User: A lysine on a strand, with acidic residues nearby, marks the site on this target, a polymer-forming cytoskeletal protein from Gammaproteobacteria, or possibly one domain of it.

Target: MKRMNVTMQNGSVSIDGRSFTGRSICIIGDKVIVDGVEQAGELVGDIQVKVDGNVESLQTISGDVVANDIGSVTTTSGDVECQSITGNVKTISGDVRSRQIGGSVNTVSGSIKR

Starting nanobody: QVQLVESGGGSVQAGGSLRLSCAASGRTFRLHNTAWFRQAPGKERENVAVINWNGGSTYYAESVKGRFTISRDNAKNTVYLQMNSLKPEDTAVYYCAASSSFYYDPERESSYDYWGQGTQVTVSS

Structure prediction before any mutation:
Amino acid sequence: MKRMNVTMQNGSVSIDGRSFTGRSICIIGDKVIVDGVEQAGELVGDIQVKVDGNVESLQTISGDVVANDIGSVTTTSGDVECQSITGNVKTISGDVRSRQIGGSVNTVSGSIKR
Amino acid sequence: QVQLVESGGGSVQAGGSLRLSCAASGRTFRLHNTAWFRQAPGKERENVAVINWNGGSTYYAESVKGRFTISRDNAKNTVYLQMNSLKPEDTAVYYCAASSSFYYDPERESSYDYWGQGTQVTVSS
């Protein structure tokens, strides 16, 4: 079950105390997949991701993400916080906070804060 | 997102100790750097201590080095400031603050997105 997909521009991602570097970082079930390669170990519990770098696109079901700059954001229930989003934001119930949002914002019940 | 509530303030004699707590709500709090600031009457608010989001690095203002210790307990969503060897000059309102950014000057107020309401610390001679 796909839980999160992060497409990176640069930098690294911290998940559960471990650091990953790659273009595509996905979470499927309890496994991290970096550029198509399954990583050792299993994630436990709720997913919280810290990005040290810039993100081209982020899709999350329930995992929370904190990053600097993101191109576009789609979330179902995961919360997303960052400094800027250059493109569009779509959320069902996840909250999104960003000082700047350059594109369109669509939400069902999630809060959007600038 | 993140809400911060300070506690543990009060009055103490010089040489005494206090431990401040910053209780956070919001499930992304443990991904935030956290700091303590203080404001004495008639003075500008100043940084006291900083701890990064994963607890790996700390910073202290020169006036409190060796006396104050910042720590965090991410299981409890709480950051602490242990204040030892208190002096009358430490009398101030103490504020907890949090920032989501990696790229910031930790001493500047503008680097912090979230602030608590403050807790009063009074140190008597």

How does the binder meet that lysine?

Model: Its CDR1, CDR2 and CDR3 loops converge on the target's Lys50, with numbering sequential along each chain. Every structure and binding effect here is a model's best guess, and none is measured.

User: How does R27Q affect the predicted favourability of binding?

Model: It drops sharply. The binder's Arg27, in CDR1, forms salt bridges with the target's Asp64 and Asp79 and hydrogen-bonds to the target's Ser77 backbone. Neutral, shorter glutamine cannot make salt bridges, which may be why the mutant has no reliable pose.

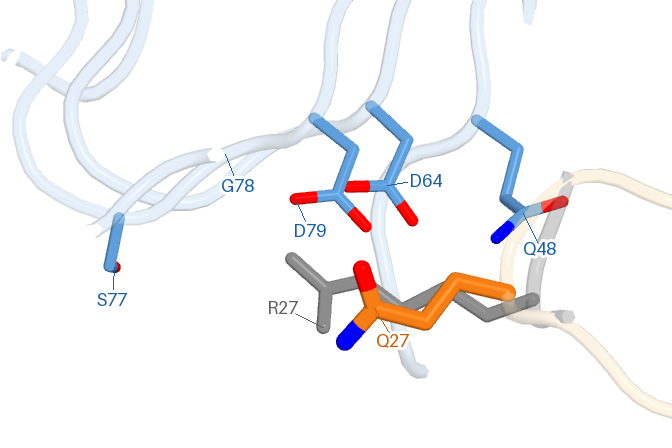
R27Q near target Gln48, Asp64, Ser77 and Asp79, with the old side chain gray, the new one orange and target residues blue. In every panel, a dashed line is a polar contact in that particular model; a bond that most other predictions lack is treated as absent in the text.

User: What affinity change is expected for W53H with Y103E?

Model: A large decrease. The binder's Trp53, in CDR2, rests against target Ser14 and Lys50, while its Tyr103, in CDR3, hydrogen-bonds to target Asp52. Histidine offers less surface, and glutamate could repel that aspartate. The pose becomes uncertain, and either substitution could be responsible.

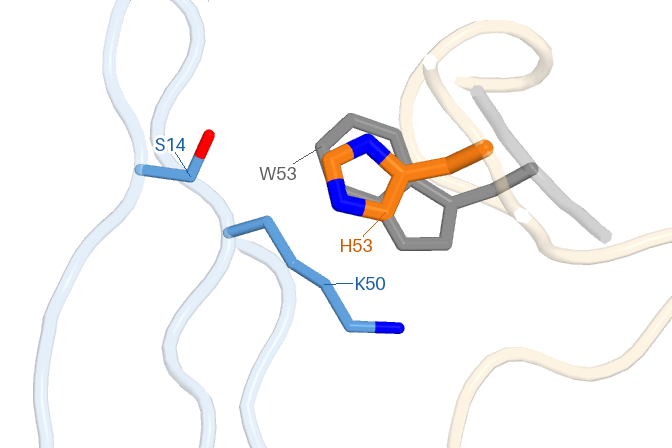
W53H beside target Ser14 and Lys50.

User: Is Y114L predicted to be favourable or unfavourable?

Model: Unfavourable. The binder's Tyr114, in CDR3, lies against target Glu81 and Arg97 and hydrogen-bonds to both. Leucine lacks the ring and hydroxyl that seem to suit this charged pair, and no dependable complex emerges.

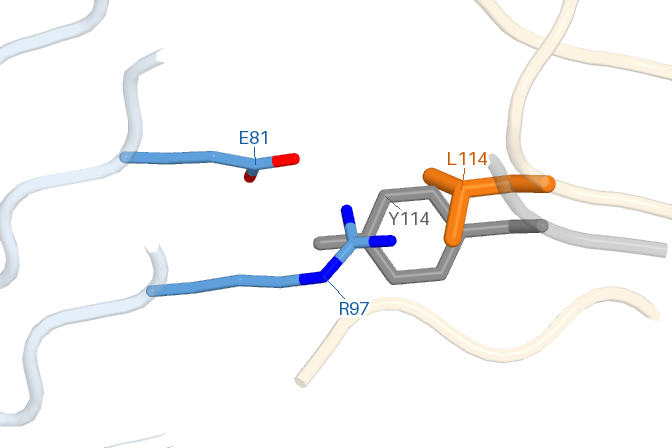
Y114L beside target Glu81 and Arg97.

User: How do R30Y, L31I and H32A together affect predicted binding?

Model: It weakens greatly. In the parent sequence's CDR1, Arg30 hydrogen-bonds to target Gln48, Leu31 nestles among target Gln48, Lys50 and Val66, and His32 hydrogen-bonds to target Glu81. The mutant alters all this at once and has no settled pose, so blame cannot be assigned.

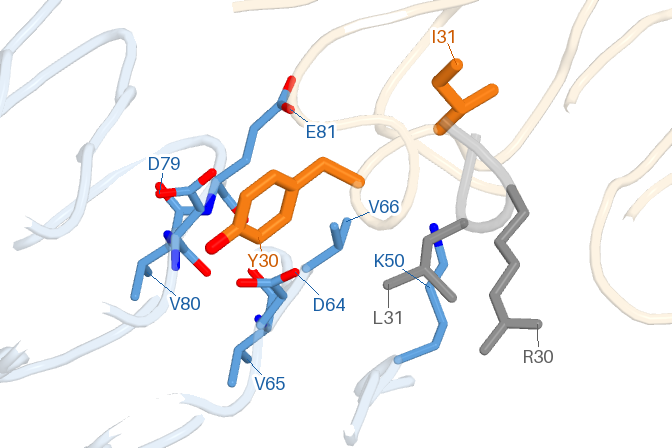
L31I and R30Y, overlaid on the parent pose near target Lys50, Asp64, Val66 and Glu81.

User: What is the expected affinity change for S100Y, D113T and Y114S?

Model: A steep decrease, with the binder's placement in doubt. In its CDR3, Ser100 hydrogen-bonds to target Lys50 and Gln83, and Asp113 pairs with target Arg99. Tyrosine may crowd the serine's space, threonine removes the charge, and serine at 114 gives up the ring against target Glu81 and Arg97.

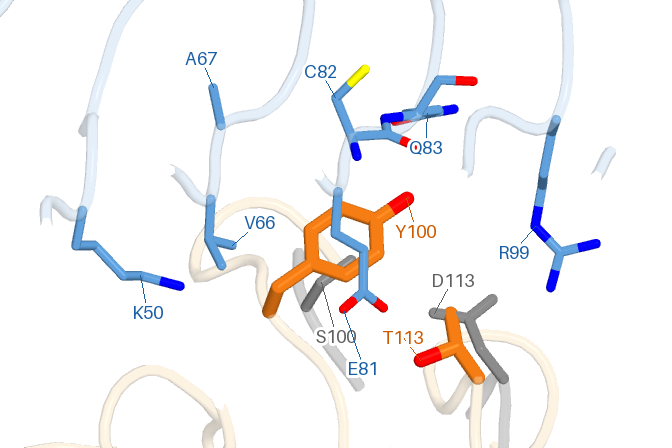
S100Y and D113T near target Lys50, Glu81, Gln83 and Arg99.

User: Should R27Y with W53D be favourable or unfavourable?

Model: Strongly unfavourable, by prediction. The binder again loses the charge facing target Asp64 and Asp79, along with the broad ring covering target Lys50. Aspartate might in principle pair with that lysine, but there is no trustworthy pose to support this.

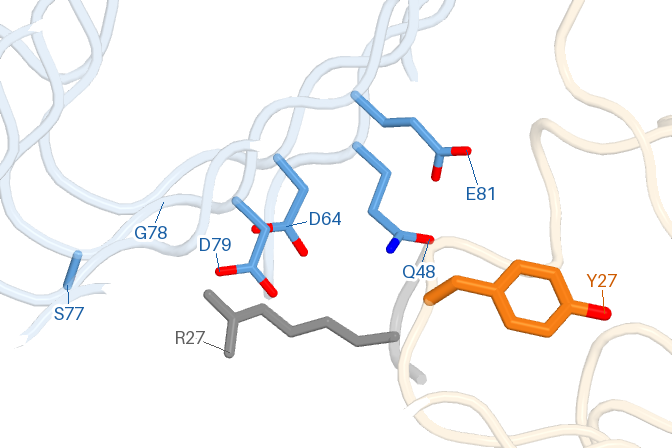
R27Y, overlaid on the parent pose near target Gln48, Asp64 and Asp79.

User: What does F102I do to the modelled favourability of binding?

Model: It is essentially unaffected. The binder's Phe102, in CDR3, touches target Lys50 and Asp52. Isoleucine keeps the Asp52 contact and trades the lysine for a backbone hydrogen bond to target Asn68, apparently an even exchange.

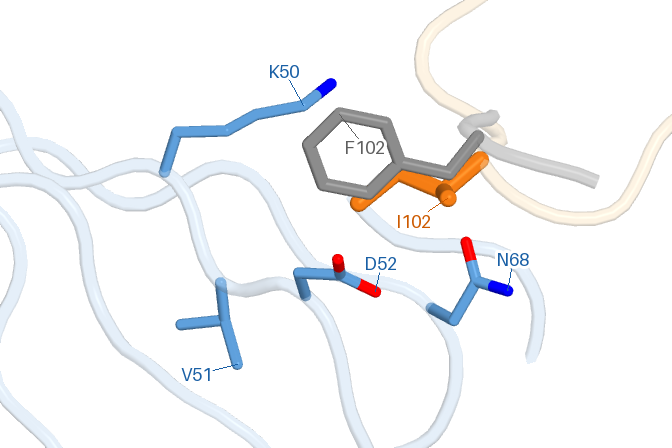
F102I among target Lys50, Val51, Asp52 and Asn68.

User: What affinity change is expected for F102W?

Model: None to speak of. Tryptophan keeps the contact with target Lys50 and loses that with Asp52. The position seems to accept hydrophobic side chains of different sizes, and the parent sequence retains phenylalanine.

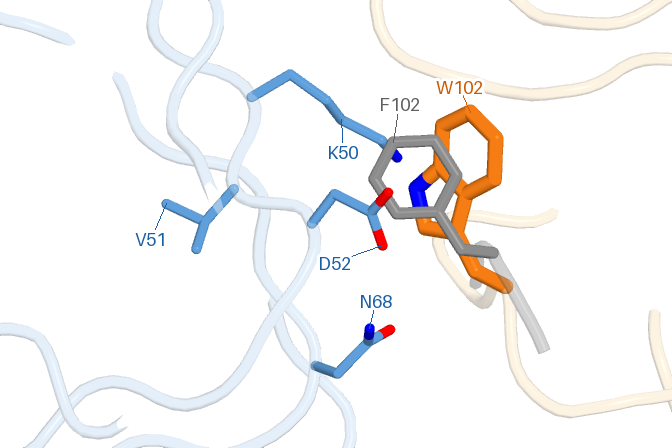
F102W among target Lys50, Val51, Asp52 and Asn68.

User: Is S101G with Y112Q predicted to help or hinder?

Model: It helps, and this mutant becomes the parent sequence. In CDR3, Ser101 leans on target Gln83, whereas glycine only grazes Gln83 and Asn68. Gln112 adds a backbone hydrogen bond to target Arg99, where tyrosine has no lasting contact. Binder Thr28 also gains a hydrogen bond to target Glu81, and binder Asp113 no longer sits near that like charge. The loop may settle more comfortably, though neither substitution can be credited alone.

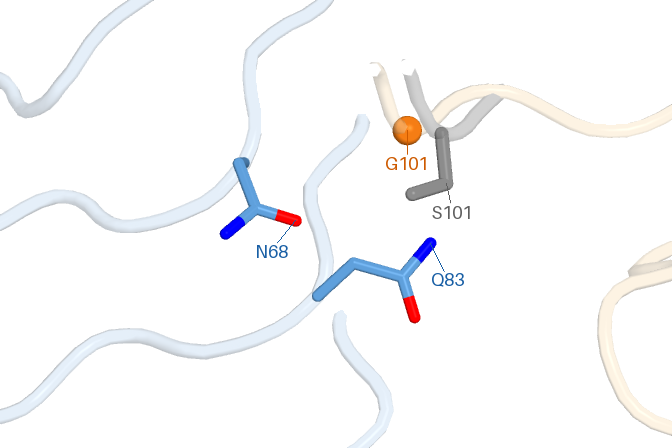
S101G beside target Asn68 and Gln83.

User: How is predicted binding affected by L31R with F102Y?

Model: It falls steeply, leaving no credible pose. Arginine replaces the binder's snug leucine with a positive charge beside target Lys50, a plausible clash. Tyrosine adds a hydroxyl to a ring that contacts target Lys50, Val51 and Asp52, and may also contribute.

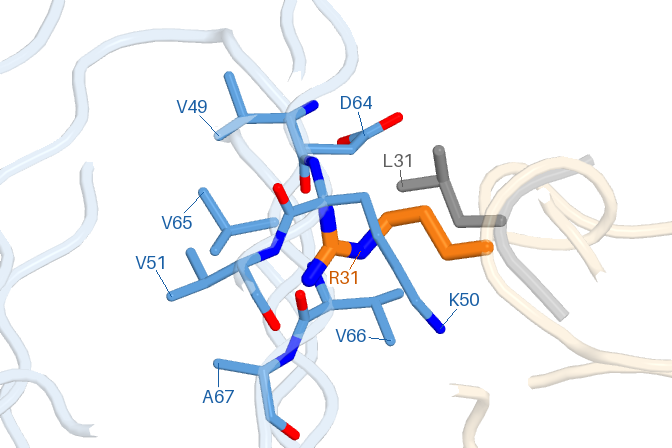
L31R, overlaid on the parent pose near target Lys50, Asp64 and Val66.

User: What affinity change is expected for S100D?

Model: A large decrease. The binder's Ser100 bonds to target Lys50 through its backbone and also to target Gln83. Aspartate is bigger and brings negative charge near target Glu81. The pose is unresolved, but a small, neutral residue seems better suited here.

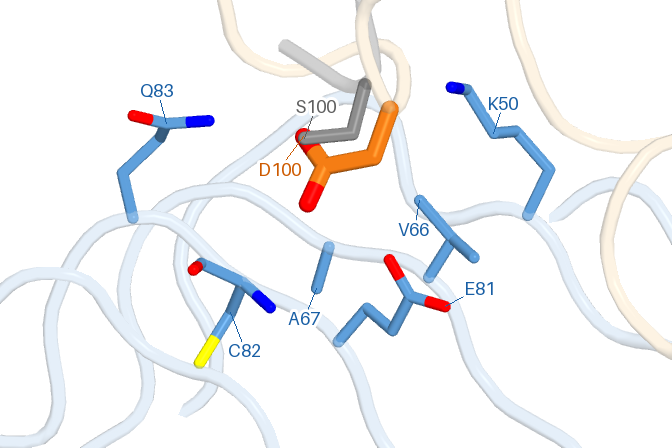
S100D, overlaid on the parent pose near target Lys50, Glu81 and Gln83.

User: Are L31Q, F102Y and Y114F together favourable or unfavourable?

Model: Very unfavourable in the prediction, with no secure pose. Glutamine puts a polar group against target Val66, binder position 102 gains a hydroxyl, and position 114 loses the hydroxyl that can bond to target Glu81. Their effects cannot be separated.

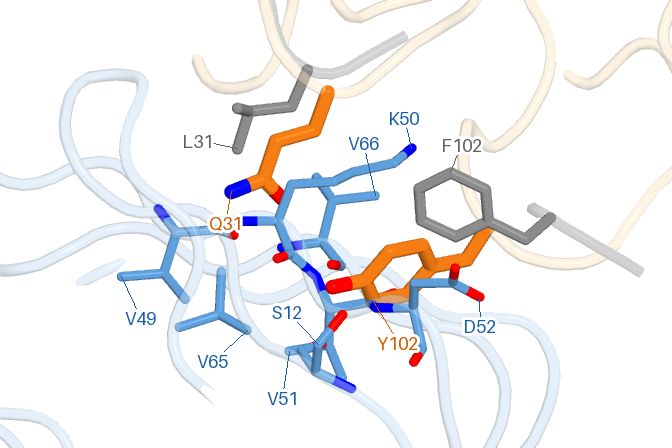
F102Y and L31Q, overlaid on the parent pose near target Lys50, Asp52 and Val66.

User: How do T28L, R108P and S111T affect the predicted favourability of binding?

Model: It rises greatly, and all three enter the parent sequence. In CDR1, Thr28 touches target Asp64 and Val66 and hydrogen-bonds to Glu81. Leucine gives up that bond but spreads across Gln48, Asp64, Val66 and Glu81, plausibly burying more nonpolar surface. In CDR3, Ser111 merely brushes target Arg99, while threonine makes a backbone hydrogen bond to target Gln83. Position 108 has no stable contact either way, though proline could stiffen the loop.

Elsewhere, binder His32 reaches target Val66, and binder Trp53 bonds to target Asp52. Binder Phe102 leaves target Lys50 and Asp52, and binder Tyr103 leaves target Asn68. The gain belongs to the combination.

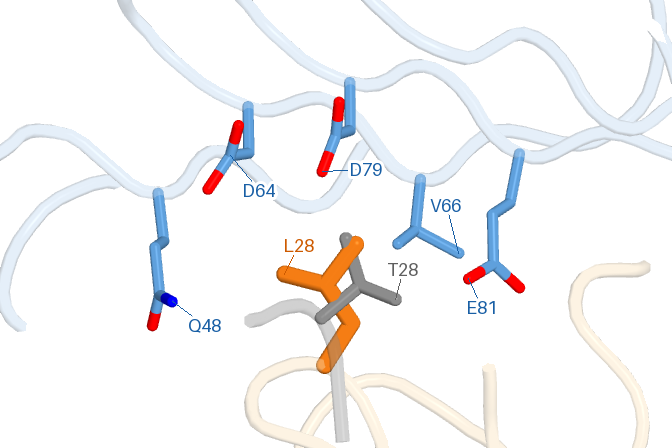
T28L among target Gln48, Asp64, Val66, Asp79 and Glu81.

User: What is the expected affinity change for W53K with S110W?

Model: A large decrease. Lysine removes the binder's ring from target Lys50 and puts a like charge there. Ser110, in CDR3, makes a backbone hydrogen bond to target Arg99, which bulky tryptophan might disturb. Without a convincing pose, both explanations remain tentative.

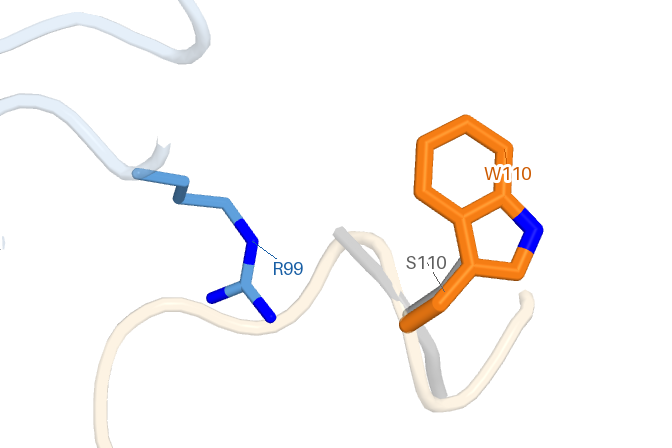
S110W, overlaid on the parent pose beside target Arg99.

User: Is F102Y with D113I predicted to be favourable or unfavourable?

Model: Strongly unfavourable. Binder Phe102 now lies against target Gly53, Asn54 and Asn68, and tyrosine touches only Asn68. Binder Asp113 hydrogen-bonds to target Gln83 and Arg97 and forms a salt bridge with Arg99, whereas isoleucine holds none of them. Binder Gln112 gains contacts, but Arg30 and Ser110 lose hydrogen bonds. The missing charge is a plausible cause, though it is not isolated.

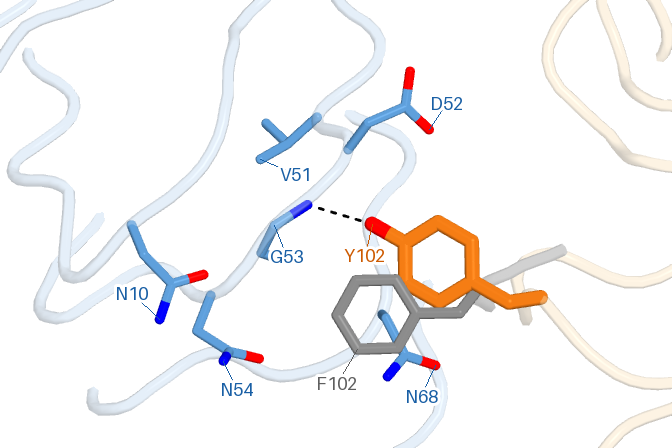
F102Y near target Asp52, Gly53, Asn54 and Asn68.

User: How does Y103R affect predicted binding?

Model: It improves, and the substitution joins the parent sequence. By now the binder's Tyr103 has no persistent target contact, and neither does arginine, so the contacts do not explain the gain.

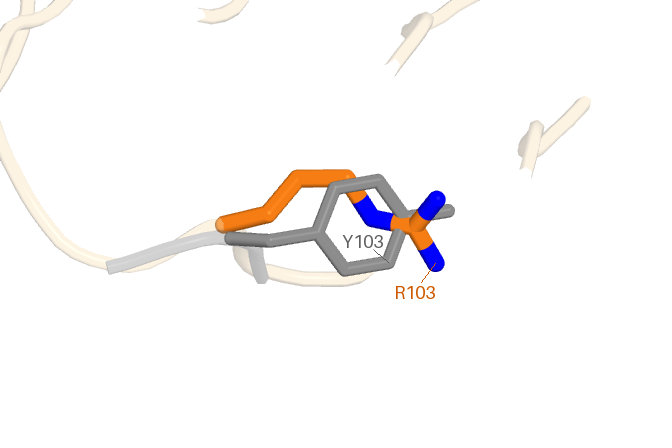
Y103R, with no target residue close enough to be drawn.

User: What affinity change is expected for T111S with D113Y?

Model: A large decrease. Binder Thr111 makes backbone hydrogen bonds to target Gln83 and Arg99, which serine hardly reaches. Tyr113 packs against target Cys82, Arg97 and Arg99 and makes hydrogen bonds, but forfeits aspartate's salt bridge. The added packing apparently cannot offset the combined losses.

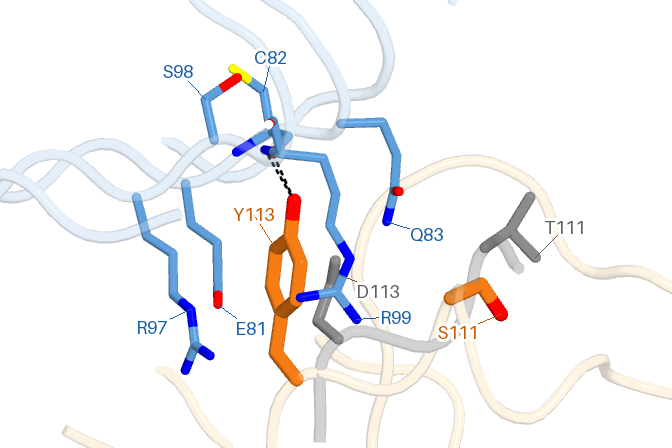
D113Y and T111S near target Cys82, Gln83, Arg97 and Arg99.

User: Should L31F with S100M be favourable or unfavourable?

Model: The prediction is strongly unfavourable, and the pose unreliable. Both binder positions make backbone hydrogen bonds to target Lys50, with Leu31 against target Val66 and Ser100 against target Cys82. Larger side chains may push the loops away, and methionine lacks serine's hydroxyl for bonding to target Gln83.

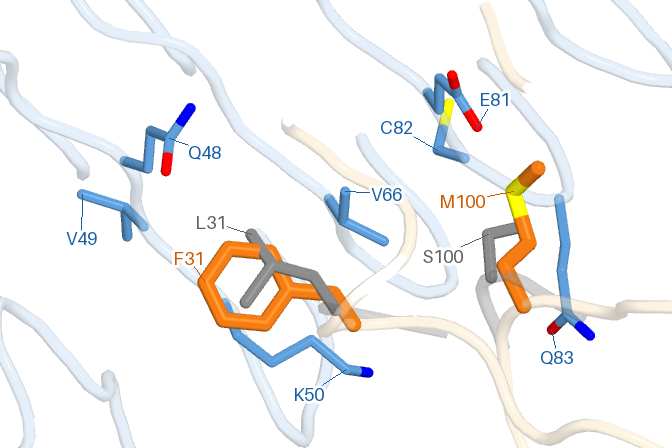
S100M and L31F near target Gln48, Lys50, Val66 and Gln83.

User: How does L31I alone affect the predicted favourability of binding?

Model: It drops sharply, with no well-defined pose. Isoleucine matches leucine in size and hydrophobicity but branches closer to the backbone. The space among target Gln48, Lys50 and Val66 therefore seems to select for shape, consistent with the decline of every mutant that replaces binder Leu31.

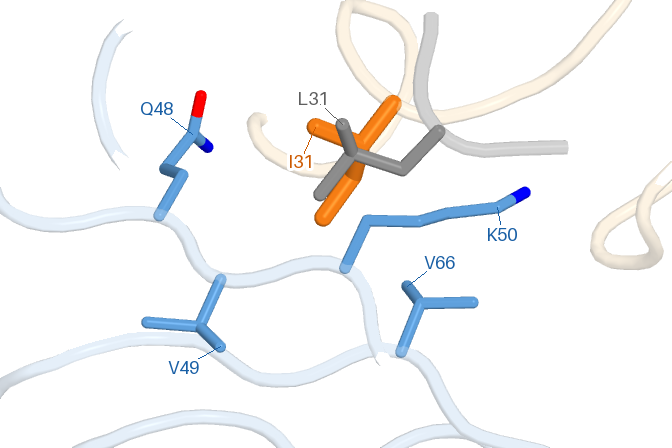
L31I among target Gln48, Val49, Lys50 and Val66.

User: Which design comes out best overall?

Model: The one carrying T28L, S101G, Y103R, R108P, S111T and Y112Q. It has a confidently modelled interface and is predicted to bind far better than the start.

Its sequence: QVQLVESGGGSVQAGGSLRLSCAASGRLFRLHNTAWFRQAPGKERENVAVINWNGGSTYYAESVKGRFTISRDNAKNTVYLQMNSLKPEDTAVYYCAASSGFRYDPEPESTQDYWGQGTQVTVSS

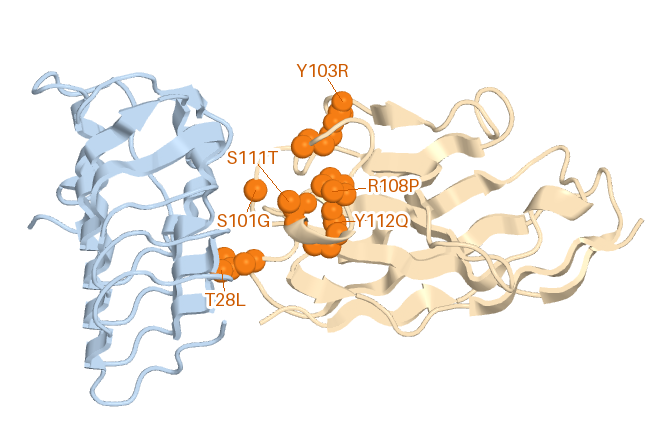
The whole final complex, with the target pale blue, the binder pale orange and side chains that differ from the start as orange spheres.

User: What does this target want from a binder?

Model: In CDR1, the predictions favour Arg27 facing the target's Asp64 and Asp79, and leucine specifically at 31, between the target's Gln48, Lys50 and Val66. Leu28 extends that packing in the best design. In CDR2, they favour keeping Trp53 over the target's Lys50, though it is only ever replaced alongside other residues.

In CDR3, they favour small, neutral Ser100 and the ring and hydroxyl of Tyr114 against the target's Glu81 and Arg97. Evidence from combined substitutions also supports Thr111 and acidic Asp113 near the target's Gln83 and Arg99. Binder position 102 tolerates isoleucine or tryptophan in the starting design, but every combination with tyrosine there fares poorly.

They argue against removing the binder's salt bridges, reshaping Leu31, adding bulk or charge at position 100, or placing positive side chains against the target's Lys50.